User: My target is a bacterial ATPase, possibly just one domain of it. Where does my 63-residue minibinder sit?

Target: MKRESWRGSEQWPGHDDGENPNSPYYEKRKYPEPTVCSDCGLVYHKGHWANSQIAPPHSSKEKCPACRRVADRNPGGVVILQGKYLNAHESEILNVAKNQEKLANEHRPLQRIMWTKNNADALEIAVTNFHLARRIGEAIHHAHKGEFEVKYSEGDRFARVYWRREA

Starting binder: QRRYRNYTEDEEEDAFDRLFRFAVRNGLQDEFQKLVFAMVEIPEDNYDELVELLFEFYEKYRQ

Structure prediction before any mutation:
């Protein structure tokens, strides 16, 4: 049985966030409130970025962590899709991925697809965020089955998600 | 049973991040990979079960 105190984090590992706070992509960085993203228009307010508000006049301007990754071409994760099944179902599979981005946008506007790249033997989806990569892989597995693996970079919040289906 | 836990997507992501860092620091990367495989079979929006698996992993290895 789960207990209410567990949700208060008293049973979790220590409060170390594990991310490099000096990283230009650090999502928990504090900004003046409000700050508007110069590229995508997200507004930093109440300690987080959101897409729901018009920034007041004279808001500070910065590139949000997601747009900074886009500008630097430095993804937080990649999804690598392979197999003969992919050739016949590519648009359906890409729609699953786009749906995960769409679902994230309401509550997690920093989680975005950066590009899709079709190589000779793989389709690559680069994303700004570790968890979006994980969720895209999970959703593709649920919708289309296939073989699924996630590999994490040690000491770096980066996920490489592999999915393959031949038949 | 699960109605005591109404975890959100934010809470699942926070729990996942904490456990990932815990696993890396304690040399449990292989064990964490097995946890991820178990999580894949749970519907992605069932945050209560996802968080429960993360908690069970921590309870097993925090000693």
């Amino acid at each position: 049985m789960k207990r209410e105190s567990w949700r208060g984090s008293e049973q979790w590992p220590g409060h170390d966030d594990g991310e490099n706070p000096n990283s230009p992509y650090y999502e928990k960085r504090k900004y003046p409130e409000p700050t508007v993203c110069s590229d995508c228009g997200l507004v930093y307010h109440k300690g987080h970025w959101a897409n729901s508000q018009i920034a007041p006049p004279h808001s500070s301007k910065e590139k949000c962590p997601a747009c900074r990754r886009v500008a630097d071409r430095n993804p937080g994760g990649v999804v690598i899709l392979q197999g003969k099944y992919l050739n016949a179902h590519e648009s359906e599979i890409l729609n699953v991925a786009k749906n995960q981005e769409k679902l994230a946008n309401e509550h997690r506007p920093l989680q975005r697809i950066m590009w899709t790249k079709n190589n000779a033997d793989a389709l690559e989806i680069a994303v700004t965020n570790f968890h979006l990569a994980r969720r895209i892989g999970e959703a593709i597995h649920h919708a289309h089955k296939g073989e699924f693996e996630v590999k994490y970079s040690e000491g770096d919040r980066f996920a490489r998600v592999y999915w393959r289906r031949e038949a | 049973q699960r109605r005591y836990r109404n975890y959100t997507e934010d809470e699942e992501e926070d729990a996942f991040d904490r456990l990932f860092r815990f696993a890396v620091r304690n040399g449990l990367q292989d064990e964490f990979q097995k946890l991820v495989f178990a999580m894949v079979e749970i519907p992605e929006d069932n945050y209560d079960e996802l968080v429960e698996l993360l908690f069970e992993f921590y309870e097993k290895y925090r000693q």

Model: Binder helix 1 meets the target's basic Arg108, Arg134 and Arg135 and aromatic Phe130 and Tyr152. Helix 2 follows the target strand around Val150, and helix 3 covers target Trp6 and Trp12. All structures and binding changes here are computed, not measured. Each step is compared with the incumbent, the best design so far.

User: What do R18I and Q33M do?

Model: Binder Arg18 rests on target Trp12 and Pro13 and hydrogen-bonds to nearby backbone; binder Gln33 bonds to target Val150's backbone. The pair is predicted to bind more tightly and becomes the incumbent. The pose shifts, Ile18 has no lasting contact, and Met33 lies against target Glu149 and Val150. That packing may help, though neither substitution is isolated.

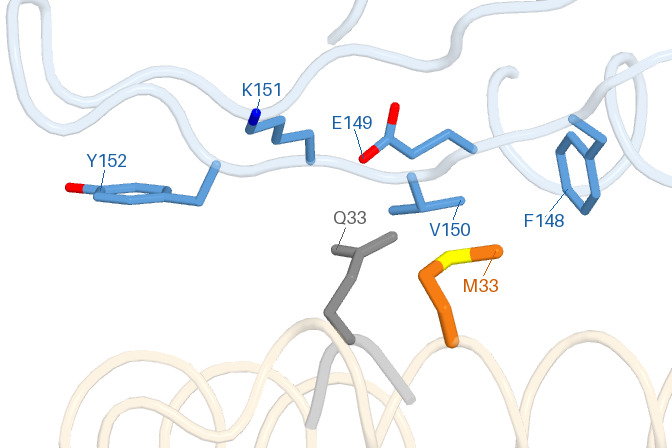
Q33M, old side chain gray and new orange, beside target Phe148 through Tyr152 in blue. Here and below, any dashes link polar atoms that lie close in one sampled model; the discussion ignores those that don't recur across predictions.

User: And E12Y, E13I and R21G?

Model: The binder glutamates form salt bridges with the target's arginine cluster, and binder Arg21 with target Asp17 and Glu19. This variant scores far below the incumbent. No reliable pose emerges, perhaps because so much charge pairing disappears at once.

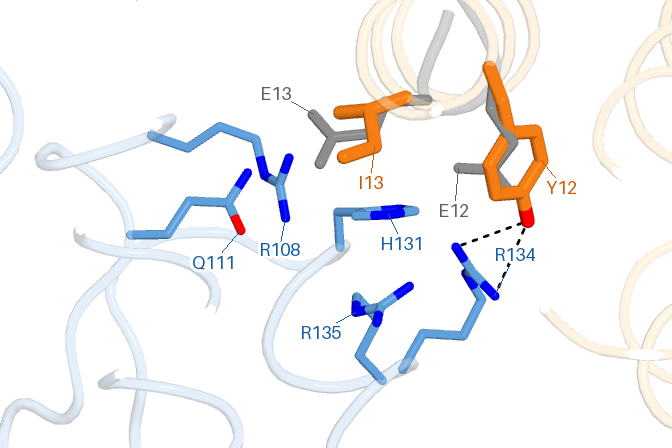
E13I and E12Y with target Arg108, Arg134 and Arg135.

User: What about E12I with F20Y?

Model: Binder Glu12 pairs with target Arg134 and Arg135; binder Phe20 touches target Val150, Tyr152 and Ala159. The substitutions are predicted to destabilize the complex greatly. The binder's placement is uncertain, but burying a new hydroxyl could be costly.

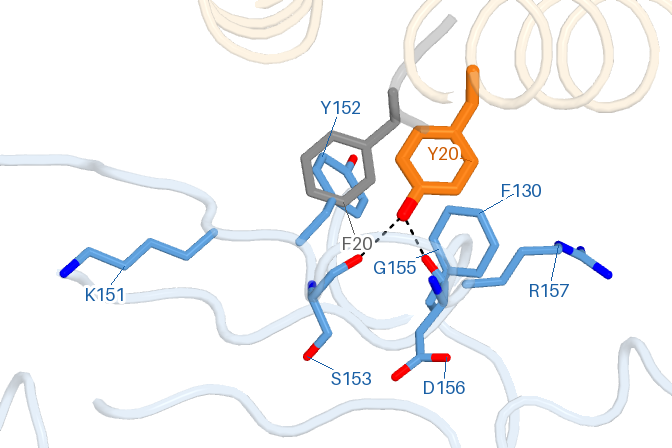
F20Y with target Phe130, Tyr152 and Arg157.

User: E9Q, F16E and V24Y?

Model: Binder Glu9 pairs with target Arg135, binder Phe16 sits against target Phe130, His131 and Arg134, and binder Val24 meets target Tyr152. Predicted binding is much weaker, with no dependable pose. Putting a charge where a ring was packed is a plausible cause.

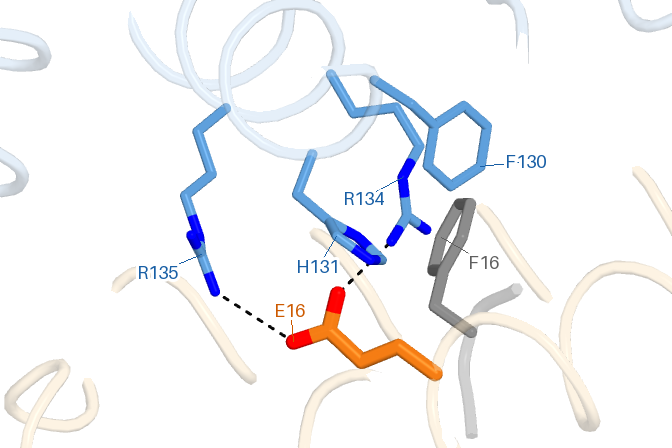
F16E with target Phe130, His131 and Arg134.

User: How about E9K, E12A and E44Y?

Model: Binder Glu9 and Glu12 both pair with target Arg135, while binder Glu44 grazes target Gln100 and Leu103. The design scores far below the incumbent and cannot be placed reliably. Removing two acids and adding lysine probably suits the basic patch poorly.

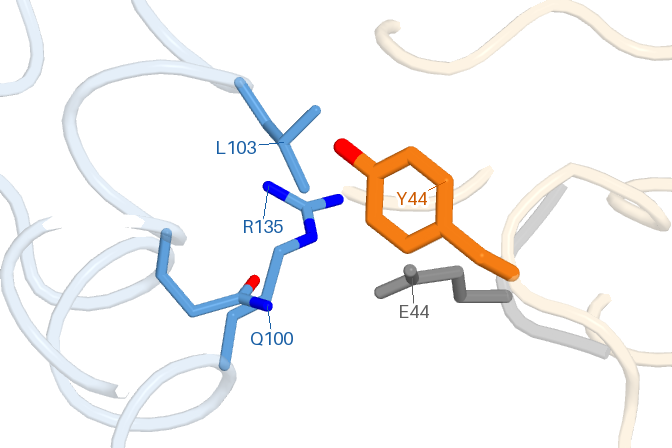
E44Y laid onto the earlier pose, with target Gln100, Leu103 and Arg135.

User: E12Y with Q29L?

Model: Binder Glu12 has its two salt bridges, and binder Gln29 bonds to target Tyr152's backbone. Predicted binding is about unchanged, so the incumbent stays. Tyr12 leans on target Arg134 and Leu29 on target Tyr152, suggesting that packing can replace these polar contacts.

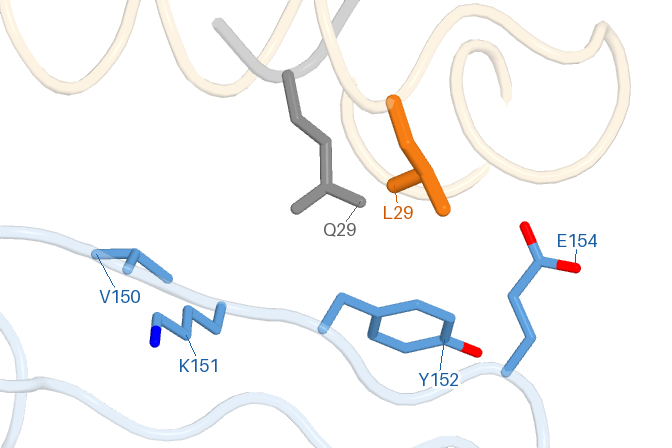
Q29L with target Lys151, Tyr152 and Glu154.

User: F16Y and R21E?

Model: Binder Phe16 contacts target Phe130, His131 and Arg134; binder Arg21 pairs with target Asp17 and Glu19. This scores level with the incumbent and is not kept. Tyr16 retains the ring's partners. Glu21 sits near target Glu19 but pairs with target Arg157, possibly offsetting the repulsion.

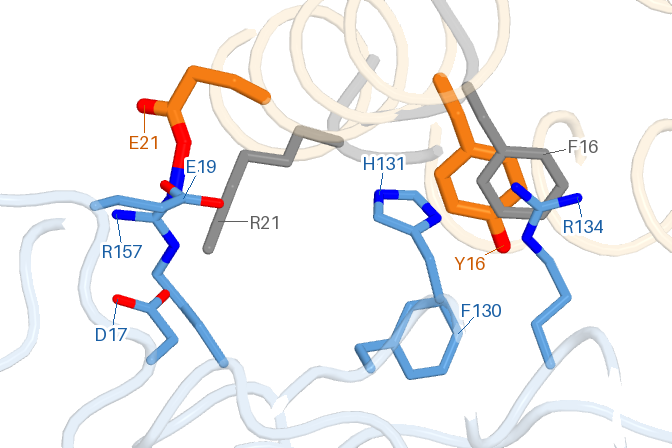
F16Y and R21E with target Glu19, Phe130, His131 and Arg157.

User: What happens with Q29L, M33N and E44M?

Model: Binder Gln29 bonds to the target strand, binder Met33 lies along it, and binder Glu44 only brushes the target. The modelled interface improves greatly, making this the incumbent. In a shifted pose, Leu29 covers target Tyr152 through Glu154, Asn33 bonds to target Tyr152's backbone, and Met44 nestles among target Arg135, Glu138, Ala139 and His142. Asn33 may take over the backbone bond that Leu29 cannot make, but no substitution earns sole credit.

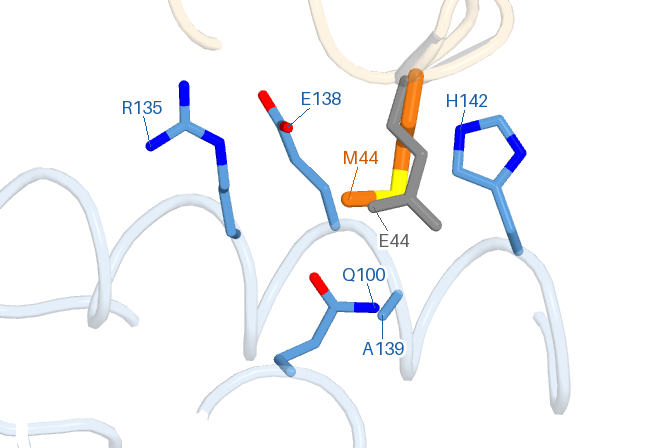
E44M, the old binder laid onto the new pose, with target Arg135, Glu138, Ala139 and His142.

User: L29F and E52S?

Model: Binder Leu29 covers target Tyr152 through Glu154; binder Glu52 has no regular partner. The variant is predicted to bind far more weakly. Phe29 keeps those neighbours and Ser52 gains none, but binder Asn33 loses its backbone bond, so the larger ring may disturb the fit along the strand.

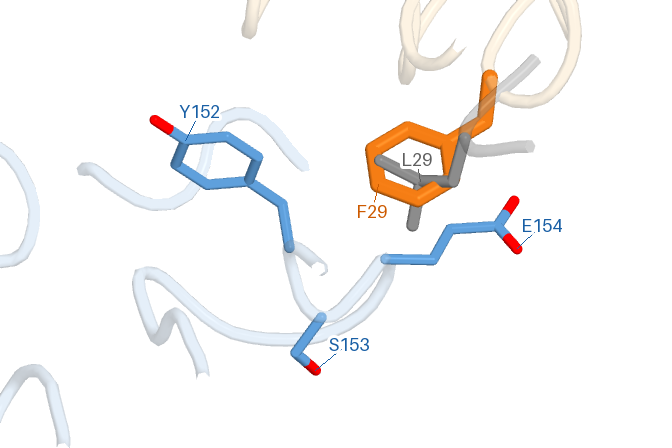
L29F with target Tyr152, Ser153 and Glu154.

User: R5E and R21K?

Model: Binder Arg5 lies near the like-charged target Arg7, and binder Arg21 grips target Asp16 through Gly18. The modelled interface is no better or worse, and the incumbent stands. Glu5 skims target Ser5, and Lys21 only brushes the loop. Reduced repulsion might balance the lost bonds.

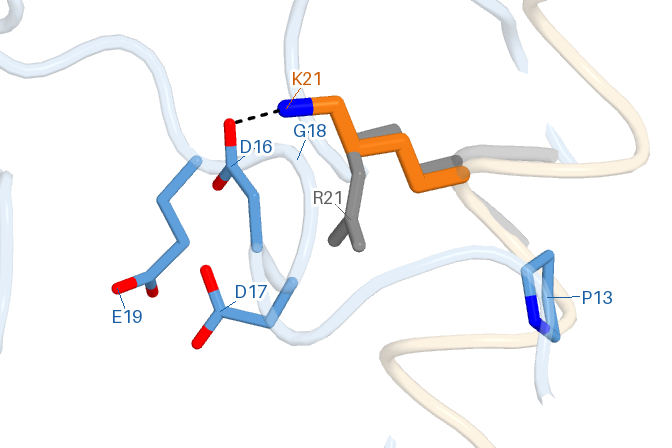
R21K with target Asp16, Asp17 and Gly18.

User: R21M, V40H and Y58Q?

Model: Binder Arg21 holds that loop, binder Val40 meets target Glu138, His141 and Phe148, and binder Tyr58 covers target Gln11 through Pro13. The modelled interface deteriorates sharply. Met21 moves to target Trp12 and Pro13, His40 loses target Glu138, and Gln58 disengages. Losing the tyrosine's packing may contribute.

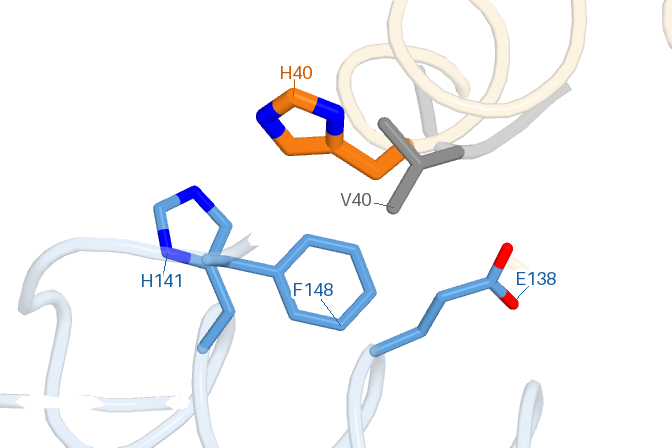
V40H with target Glu138, His141 and Phe148.

User: How do E12Y, R21G and V40N fare?

Model: Binder Glu12 and Arg21 make salt bridges, and binder Val40 has a backbone hydrogen bond with target His142. The combination is predicted to destabilize the complex severely. The pose shifts, Tyr12 and Gly21 make only glancing contact, and Asn40 retains just target Phe148. The losses probably add up.

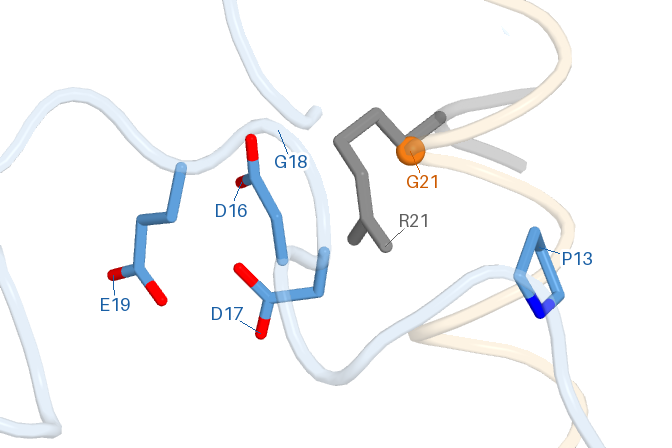
R21G with target Asp16, Asp17 and Gly18.

User: N33Q, V40S and E56D?

Model: Binder Asn33 bonds to target Tyr152's backbone, binder Val40 to target His142, and binder Glu56 has no consistent contact. The result roughly ties with the incumbent, which stays. Gln33 and Ser40 preserve both bonds, which may explain the tolerance.

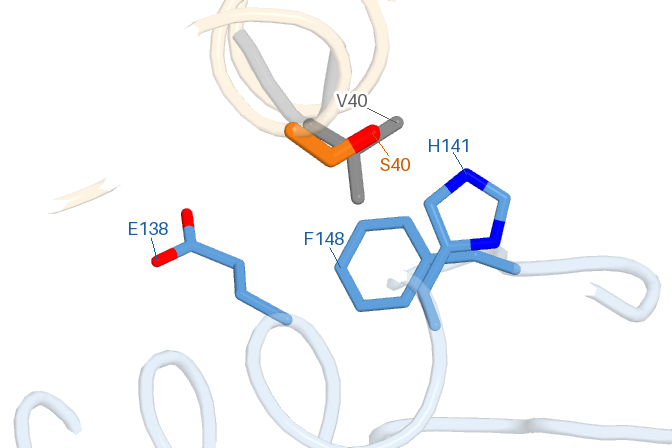
V40S with target Glu138, His141 and Phe148.

User: F20L, E41L and E52D?

Model: Binder Phe20 touches target Phe130, Tyr152 and Arg157, binder Glu41 bonds to target His141, and binder Glu52 is unengaged. Much weaker binding is predicted. Leu20 no longer reaches target Arg157, and Leu41 loses the histidine bond; either could matter.

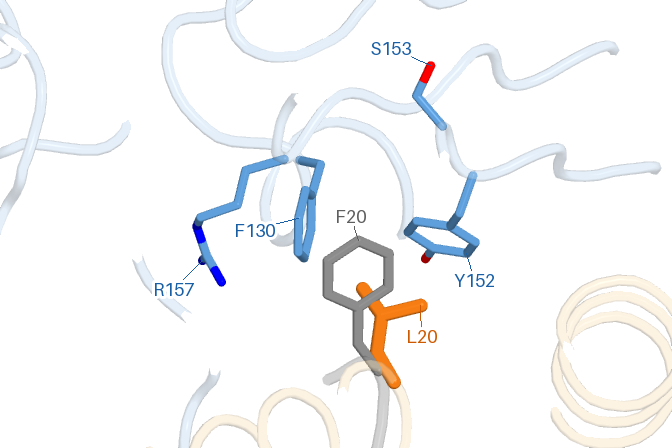
F20L with target Phe130, Tyr152 and Arg157.

User: D17E, F20E and L29Q?

Model: Binder Asp17 links target His131 and Arg157, while binder Phe20 and Leu29 both contact target Tyr152. This scores far below the incumbent. In an altered pose, Glu17 approaches the like-charged target Glu19, and Glu20 and Gln29 keep only target Tyr152. Repulsion and lost hydrophobic packing are likely contributors.

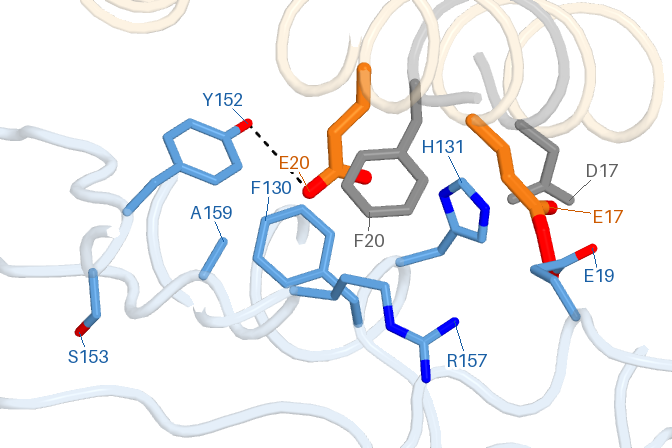
F20E and D17E with target Glu19, Phe130, Tyr152 and Arg157.

User: R5V with M39D?

Model: Binder Arg5 is near target Arg7, and binder Met39 grazes target Arg134. The modelled interface deteriorates greatly. Val5 touches target Glu4, Asp39 finds no partner, and binder Arg21 loses its salt bridge to target Asp16. These contacts do not clearly explain so large a drop.

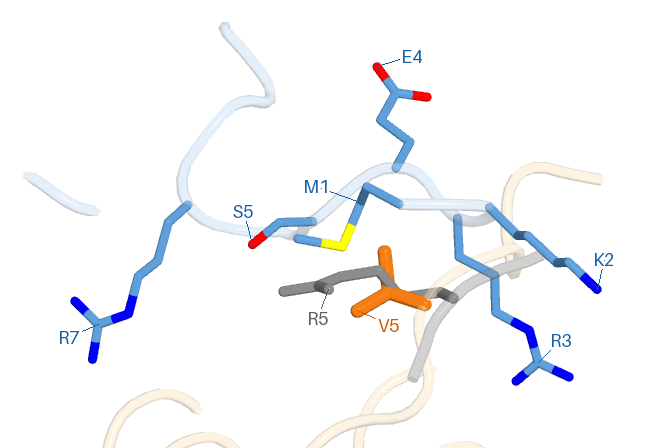
R5V with target Glu4, Ser5 and Arg7.

User: V40S, M44E and R62S?

Model: Binder Val40 and Met44 lie against the target helix around Glu138, and binder Arg62 bonds to target Gln11. Predicted stability hardly moves, leaving the incumbent in place. Ser40 keeps its backbone bond, Glu44 touches only target His142, and Ser62 lets go. Met44's broader packing therefore seems dispensable here.

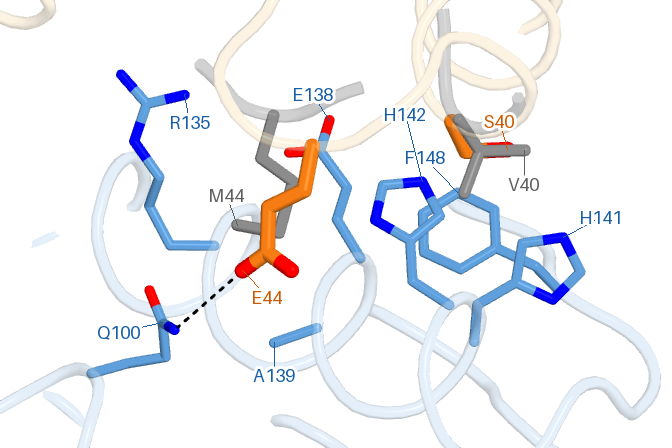
M44E and V40S with target Glu138, His142 and Phe148.

User: L19F and F55L?

Model: Binder Leu19 touches target Trp12, and binder Phe55 touches target Trp6 and Trp12. The pair scores on a par with the incumbent and is not adopted. Both new residues contact target Trp12, which apparently accepts either hydrophobic shape.

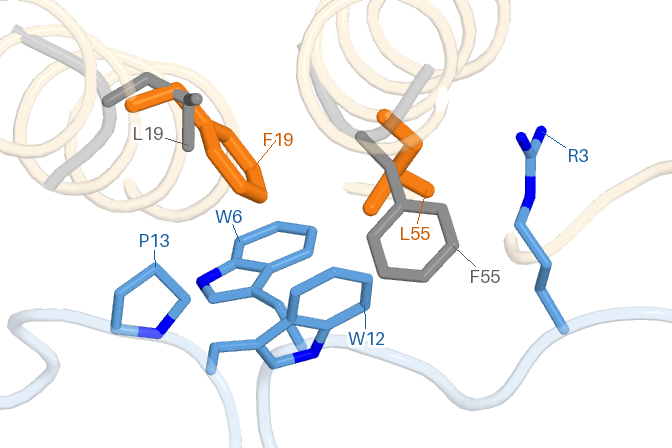
F55L and L19F with target Trp6, Trp12 and Pro13.

User: D10T and D17Q?

Model: Binder Asp10 pairs with target Arg108; binder Asp17 engages target His131 and Arg157. The variant is predicted to bind far more weakly. The pose shifts, with Thr10 hydrogen-bonding to target Arg108 and Gln17 to target Asp16. Binder Glu13 also loses its bridge to target Arg135, suggesting that the removed charges help position helix 1.

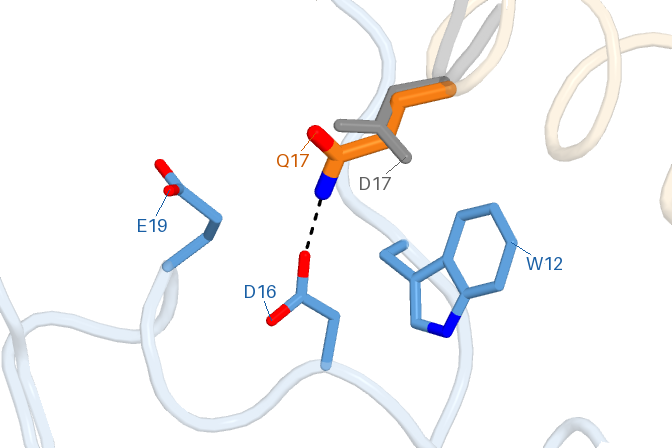
D17Q, the old binder laid onto the new pose, with target Trp12, Asp16 and Glu19.

User: Which design comes out best?

Model: The incumbent carrying R18I, Q29L, Q33N and E44M, which is predicted to bind far more tightly than the start.

Its sequence: QRRYRNYTEDEEEDAFDILFRFAVRNGLLDEFNKLVFAMVEIPMDNYDELVELLFEFYEKYRQ

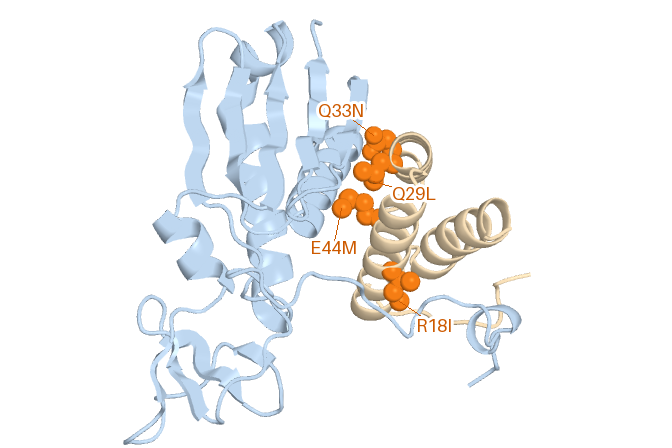
The whole complex, target pale blue and binder pale orange, with side chains that differ from the start as orange spheres.

User: So what does this target want from a binder?

Model: The predictions favor acids at binder positions 9, 10, 13 and 17, facing the target's arginines; position 12 can accept tyrosine in some settings. They favor an aromatic ring at 16 and phenylalanine at 20 against target Phe130 and Tyr152. Along the target strand, they favor leucine at binder position 29 together with an amide at 33 that bonds to the backbone. Hydrophobic residues at 19 and 55, with tyrosine at 58, cover target Trp12, and a small valine or serine fits at 40.

They disfavor stripping several acids from helix 1, placing acids at 16, 20 or 39, and adding bulk at 29 or 40. Every step combines substitutions, so these preferences for individual positions remain inferences.